Student: The target is a DUF4911 domain-containing protein from unclassified Caudoviricetes.

Its sequence, possibly one domain of the protein, is: MLEFKIKCVRGRRMYKLFSFLREVLYGRGVISSTVIDWELGEITLSIFAPGEEETLTEEIKQYCEQHSSLTFLS

The starting nanobody, numbered sequentially along its chain, is: EVQLVESGGGLVRAGGSLRLSCAASLRTFSNGIFVMGWFRQDPGKEREFVAAIFWGDGSTSYPDSVKGRFTISKDNARNAVYLQMNNLKPEDTAVYYCAVDLGGGSPSDDNIYWGQGTQVTVSS

Backbone model:
Amino acid sequence: MLEFKIKCVRGRRMYKLFSFLREVLYGRGVISSTVIDWELGEITLSIFAPGEEETLTEEIKQYCEQHSSLTFLS
Amino acid sequence: EVQLVESGGGLVRAGGSLRLSCAASLRTFSNGIFVMGWFRQDPGKEREFVAAIFWGDGSTSYPDSVKGRFTISKDNARNAVYLQMNNLKPEDTAVYYCAVDLGGGSPSDDNIYWGQGTQVTVSS
Repeated sequence: MLEFKIKCVRGRRMYKLFSFLREVLYGRGVISSTVIDWELGEITLSIFAPGEEETLTEEIKQYCEQHSSLTFLS
Repeated sequence: EVQLVESGGGLVRAGGSLRLSCAASLRTFSNGIFVMGWFRQDPGKEREFVAAIFWGDGSTSYPDSVKGRFTISKDNARNAVYLQMNNLKPEDTAVYYCAVDLGGGSPSDDNIYWGQGTQVTVSS
């Protein structure tokens, strides 16, 4: 089970992050939970994606690095 | 070009219900990889997130301020989303905007499309 935690600036950037995570993960694993705190700007997502863990981690990290509003926490 | 048309706003007493609708002008959402949602805005304030639905699997998300009272749903055949608003409170008074994010990997907001807004007024 792979878990991601991302910090995001509140507002429309959170909406964009929600869209990106769904787009990237759709069809590549089983999302077991998504916990979003829209007021604090945090998303915690858990996915069962055997064989894809490193690839997904790198894709999400790279996306966060491209956006000053995002911080990959774990 | 994407155009979004909201409807269903109006005046309602506190405790009442309204149902907002938003139709997208796109002929086809070919792969289902997009998010539609609702934001609201008081004059002089930033737009506040209200609800989102991912078209691919129907996943939804809401802030605590509306969770349990508002429900977003979709109609695949009409390329439309709905916001059922129950137990309305005066603080829900705002202009409600429909939004769609078509994805596509851009890190900016430039692929988020907005409707013109519909007024919801909740009186005491």

Tutor: All structures and binding effects here come from computer predictions rather than measurements.

Student: The first step is D101Y, in the binder's CDR3. Does it give better predicted affinity than the starting design?

Tutor: The start has no reliable placement on the target, so D101 has no known partners. With the mutation, predicted affinity is poorer. The tyrosine version has no dependable pose either, so contacts cannot explain the drop.

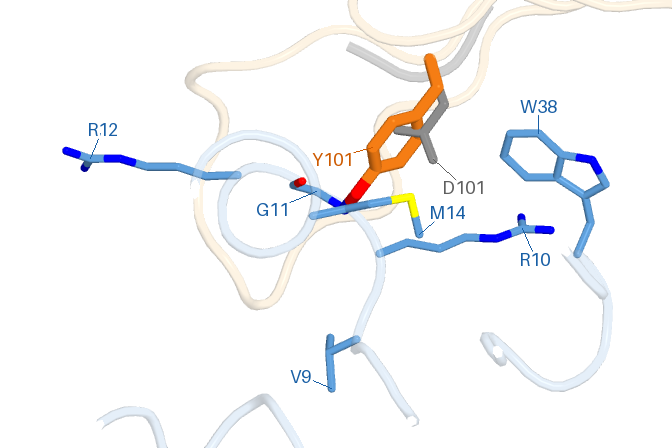
D101Y near target R10, G11, R12 and W38, with the old binder laid onto the new pose, the old side chain gray, the new one orange and target residues blue. These views use one predicted model apiece and draw its polar contacts as dashes; the discussion ignores those that don't recur across predictions.

Student: D101E lengthens that same side chain and keeps its charge. What happens to predicted binding?

Tutor: Decline. The binder's position remains uncertain, and keeping the negative charge is not enough to match aspartate.

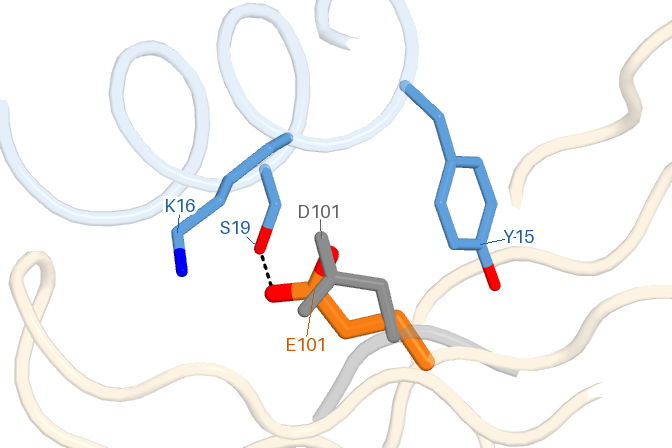
D101E with target Y15, K16 and S19.

Student: G37I puts a branched side chain on a CDR1 glycine with no established contacts. Is it predicted to be better, worse or tied?

Tutor: Worse. No trustworthy complex emerges. Isoleucine adds bulk and restricts the backbone, and either could be the cost.

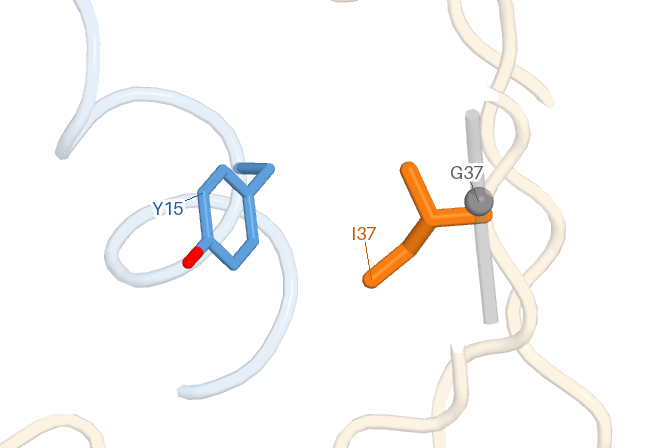
G37I with target Y15.

Student: D101H swaps the CDR3 aspartate, its partners still unknown, for an imidazole ring. Does modelled affinity beat the start?

Tutor: No, it is poorer, and the pose stays unresolved. Aspartate outperforms tyrosine, glutamate and histidine, which suggests that a short acidic side chain suits this position.

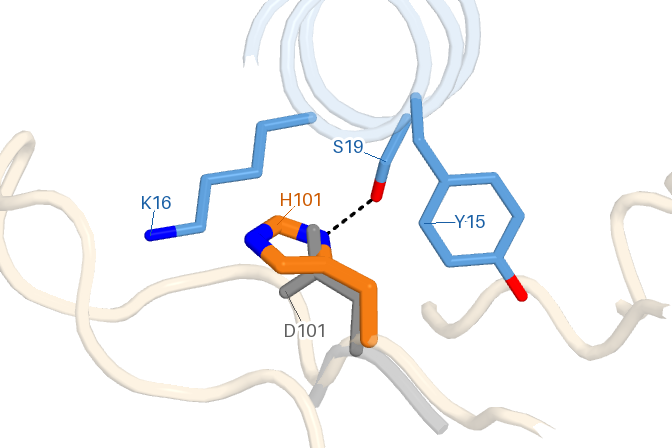
D101H with target Y15, K16 and S19.

Student: F54W enlarges an aromatic residue in CDR2 that has no assigned contacts. What is the predicted effect?

Tutor: A decline. The larger ring system brings no settled binding mode, so the structural cause is unclear.

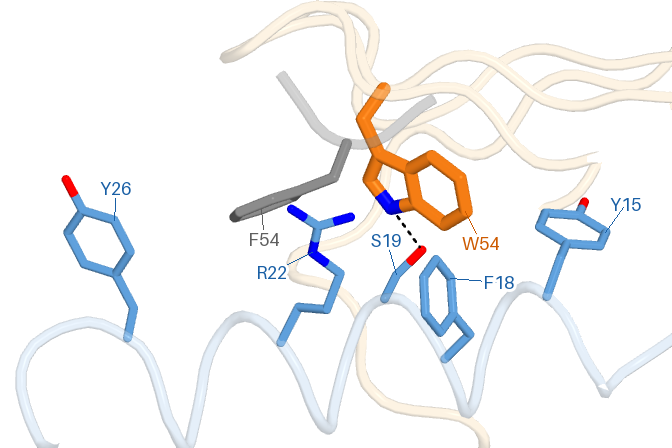
F54W with target Y15, F18, S19, R22 and Y26.

Student: G56D adds a charge to a CDR2 glycine, also without known partners. How would you label its predicted binding?

Tutor: Worse. The placement is still unreliable. Losing glycine's flexibility might matter, but no contact confirms that.

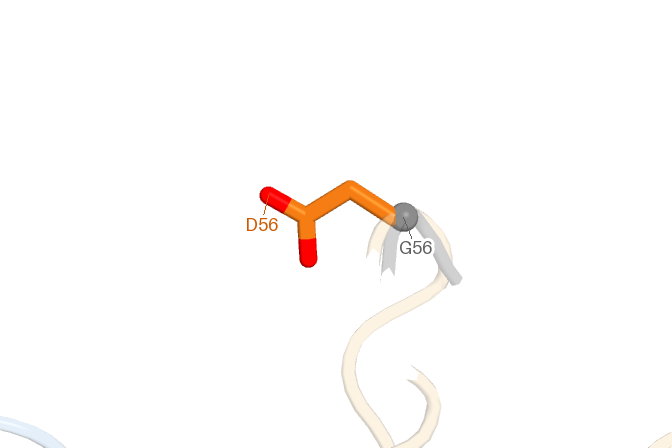
G56D, with the old binder laid onto the new pose and no target residue close enough to draw.

Student: G37E gives the CDR1 glycine, still without defined contacts, an acidic side chain. Is predicted affinity any higher?

Tutor: No, lower, with no convincing pose. A charged replacement and a hydrophobic one both fall short, hinting that the trouble is having a side chain there at all.

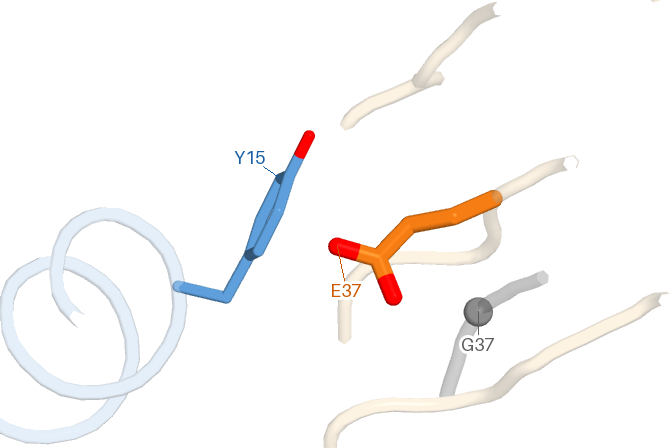
G37E with target Y15.

Student: N111D turns a CDR3 amide with no established partner into an acid. Briefly, what does that do to modelled binding?

Tutor: A large improvement. The binder now takes a well-defined pose, with D111 forming a salt bridge to K16 on a target helix. Asparagine and aspartate are nearly the same shape, so the charge probably helps anchor the loop. This design becomes the current lead.

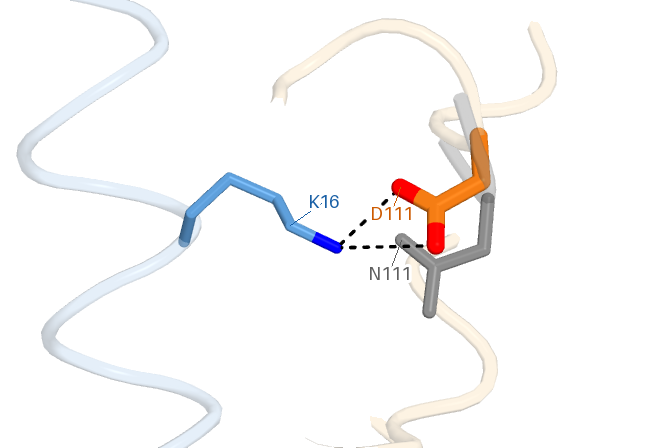
N111D with target K16.

Student: V35A trims a CDR1 valine that rests against target Y15, F18 and S19. Better, worse or level with the current lead in the predictions?

Tutor: Far worse. The defined pose is lost. Alanine's lone methyl probably cannot fill the space against those helix residues, so V35 stays.

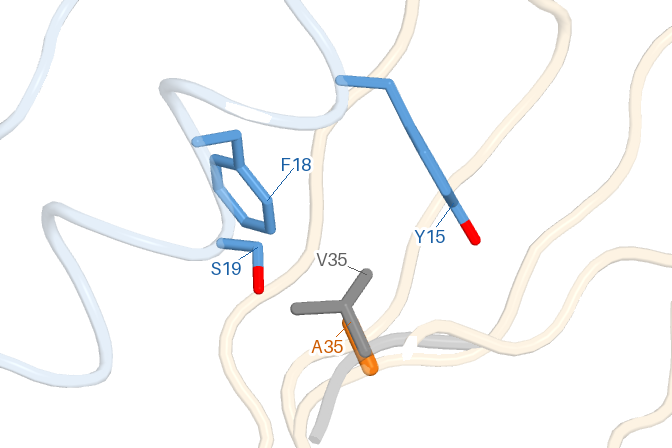
V35A laid onto the earlier design's pose, with target Y15, F18 and S19.

Student: G37S changes a glycine whose backbone, in the current lead, hydrogen-bonds to target Y15. Does predicted affinity rise?

Tutor: No, it falls sharply, and the complex becomes uncertain. Serine is small, yet it loses out as isoleucine and glutamate do. Glycine likely leaves the room Y15 needs to reach the binder's backbone.

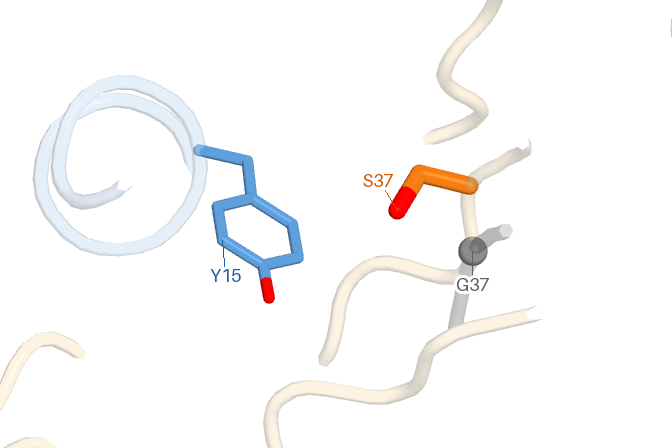
G37S with target Y15.

Student: D109S removes a CDR3 acid that lies against target R12 and forms a salt bridge with it. What is the computed consequence?

Tutor: A decline. S109 only grazes target K16. Binder D110 takes over the salt bridge to R12, while binder W114 loses its contact with that arginine. The substitute pairing apparently does not make up for the original arrangement, and D109 stays.

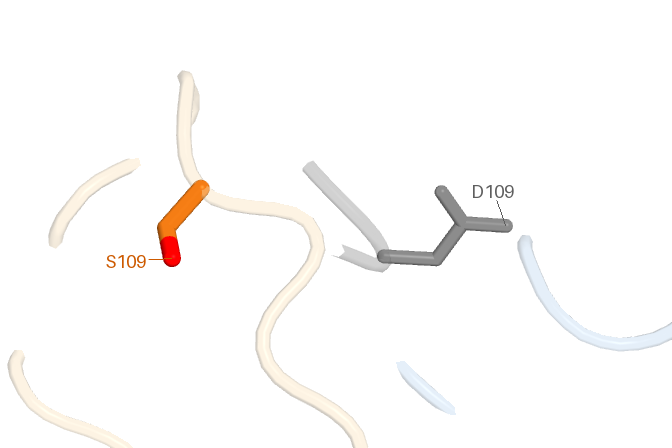
D109S, with the old binder laid onto the new pose and no target residue within drawing range.

Student: V35L lengthens the CDR1 side chain that sits against target Y15, F18 and S19. Which label does the prediction earn?

Tutor: Better. Leucine touches the same residues, so the gain probably comes from filling the space beside the aromatic rings more fully. That fits the trend from alanine through valine to leucine. The current lead now carries V35L/N111D.

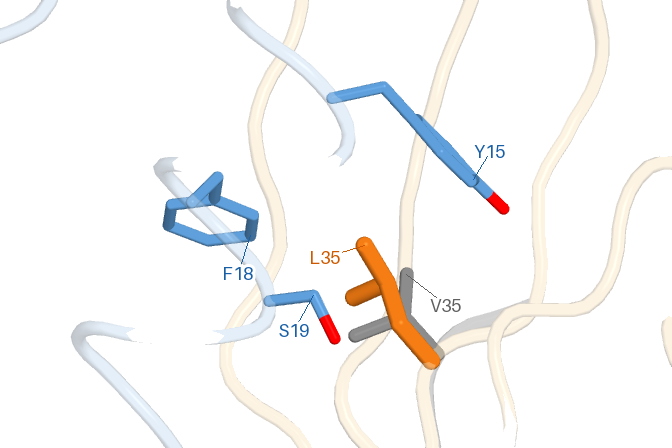
V35L with target Y15, F18 and S19.

Student: S61T adds a methyl to a CDR2 serine that contacts target F18 and W38 and hydrogen-bonds to W38. Does it improve predicted affinity over the current lead?

Tutor: No, affinity is predicted to be much poorer. T61 touches target F18 and I36, but the contact and hydrogen bond with W38 are gone, and binder A52 loses touch with F18. The site seems too tight for a branched residue, even one that keeps the hydroxyl.

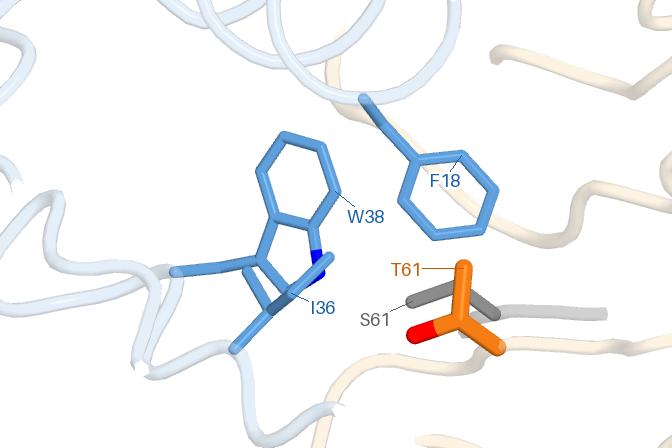
S61T with target F18, I36 and W38.

Student: F54T replaces the CDR2 ring that lies against target R22, E23 and Y26. Can you sum up the predicted effect?

Tutor: A steep decline. The binder no longer has a credible placement. Threonine probably cannot cover the surface that the ring spans. Tryptophan also does worse, though in the starting design, so phenylalanine may be the size that fits.

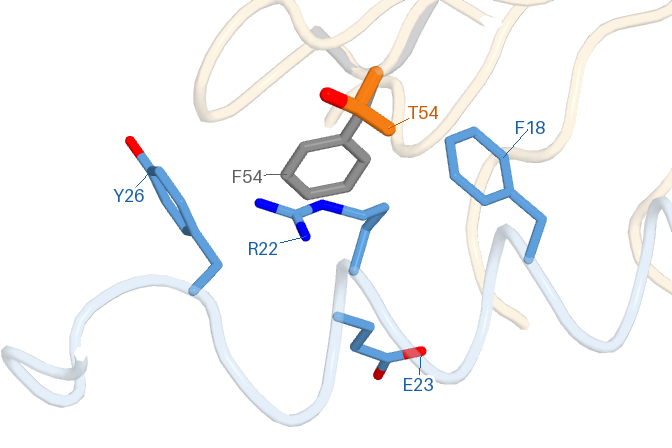
F54T laid onto the earlier design's pose, with target F18, R22, E23 and Y26.

Student: G56W puts a bulky ring on a CDR2 glycine whose backbone hydrogen-bonds to Y26, in a target loop. Is the modelled result better, worse or a tie?

Tutor: Much worse, with no reliable pose left. Together with the aspartate result, this suggests the binder's loop needs glycine's small size or backbone freedom to approach Y26.

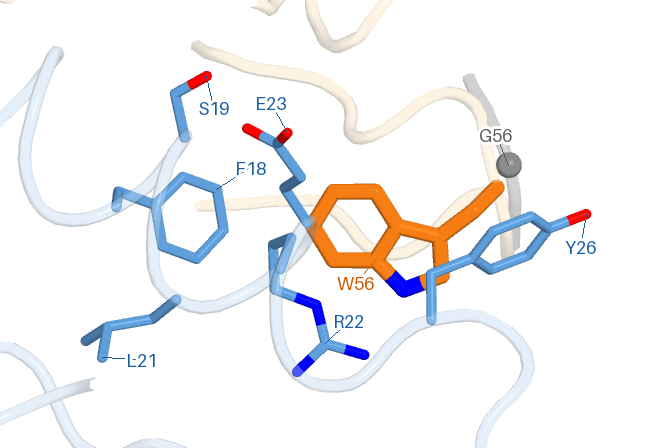
G56W laid onto the earlier design's pose, with target F18, S19, R22, E23 and Y26.

Student: G105R puts a long, positive side chain on a CDR3 glycine that only brushes target Y63. Is predicted affinity better than the current lead's?

Tutor: Yes, better. R105 lies along target F20, E23 and V24, forms salt bridges with E23 and E59, and makes a backbone hydrogen bond to E23. Binder S108 also gains a backbone hydrogen bond to target K16.

Arginine likely suits this spot because its hydrocarbon stem covers nonpolar surface while its tip reaches the acids. Those gains appear to outweigh the like charge of target R28 nearby. The current lead becomes V35L/G105R/N111D.

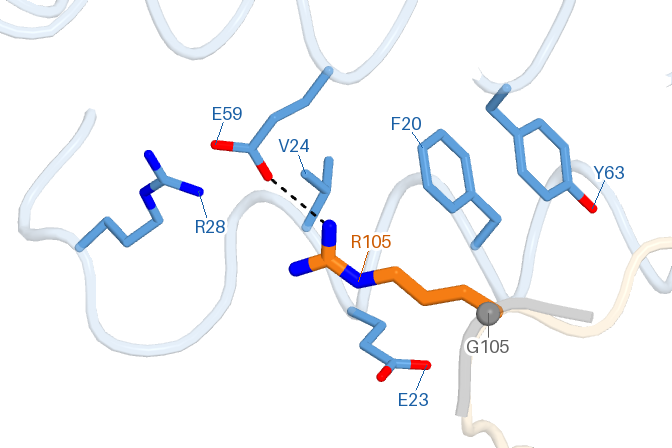
G105R with target F20, E23, V24, R28, E59 and Y63.

Student: F34K puts a positive charge on a CDR1 residue that has no consistent contact with the target. How does predicted binding respond?

Tutor: Decline. K34 does reach target E23 and form a salt bridge. However, binder I33 loses its contacts with E23 and Y26, and binder D101 no longer sits snugly against target S19. The phenylalanine may support the loop's shape, and the new ion pair seems to cost more than it brings. F34 stays.

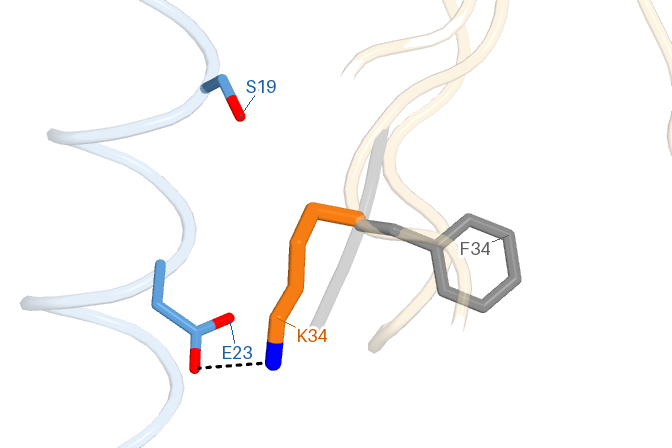
F34K with target S19 and E23.

Student: L35V restores the valine where the current lead's leucine meets target Y15, F18 and S19. How do the predictions rate it?

Tutor: Far worse. V35 still touches Y15 and S19 and makes a backbone hydrogen bond to Y15, but it misses F18. Binder D101 gains contact with Y15, while binder F54 loses target E23. Leucine's extra reach probably helps seat the neighboring loops, in agreement with the earlier gain from V35L.

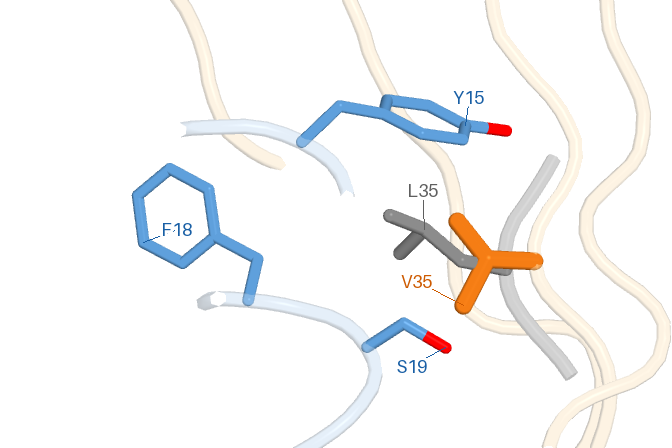
L35V with target Y15, F18 and S19.

Student: Which design comes out best overall?

Tutor: The one carrying V35L/G105R/N111D, which has a confidently modelled interface and is predicted to bind far better than the start.

Its sequence is: EVQLVESGGGLVRAGGSLRLSCAASLRTFSNGIFLMGWFRQDPGKEREFVAAIFWGDGSTSYPDSVKGRFTISKDNARNAVYLQMNNLKPEDTAVYYCAVDLGGRSPSDDDIYWGQGTQVTVSS

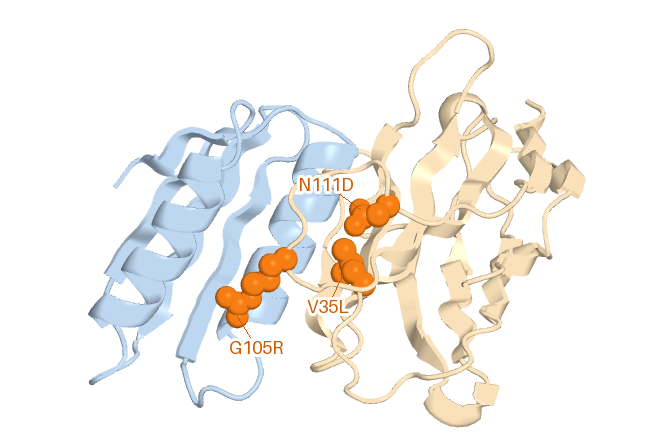
The whole final complex, with the target pale blue, the binder pale orange and the side chains that differ from the start shown as orange spheres.

Student: So what does this target want from a binder?

Tutor: The predictions favor a close fit along the target's helical stretch from R12 to V24, with charges matched to each part of it.

The basic end favors acids. Binder D111 and D101 pair with target K16, and binder D109 pairs with R12 and R13. Further along, the favored charge reverses, with an arginine at binder position 105 reaching target E23 and E59.

The aromatic surface favors carefully sized residues. Binder L35 fits against target Y15 and F18, while binder F54 covers R22, E23 and Y26. A serine at binder position 61 hydrogen-bonds to target W38, and glycines at binder positions 37 and 56 allow backbone hydrogen bonds to Y15 and Y26. Framework residues F39, F49 and W114 add contacts around target R12, Y15 and W38, and binder D57 pairs with target R22, though no mutation tests these.

The predictions argue against adding side chains at binder positions 37 and 56, shrinking 35, resizing 54, branching 61 or replacing the aspartates at 101 and 109. They also discourage adding a salt bridge at the expense of neighboring contacts, as the lysine at binder position 34 does.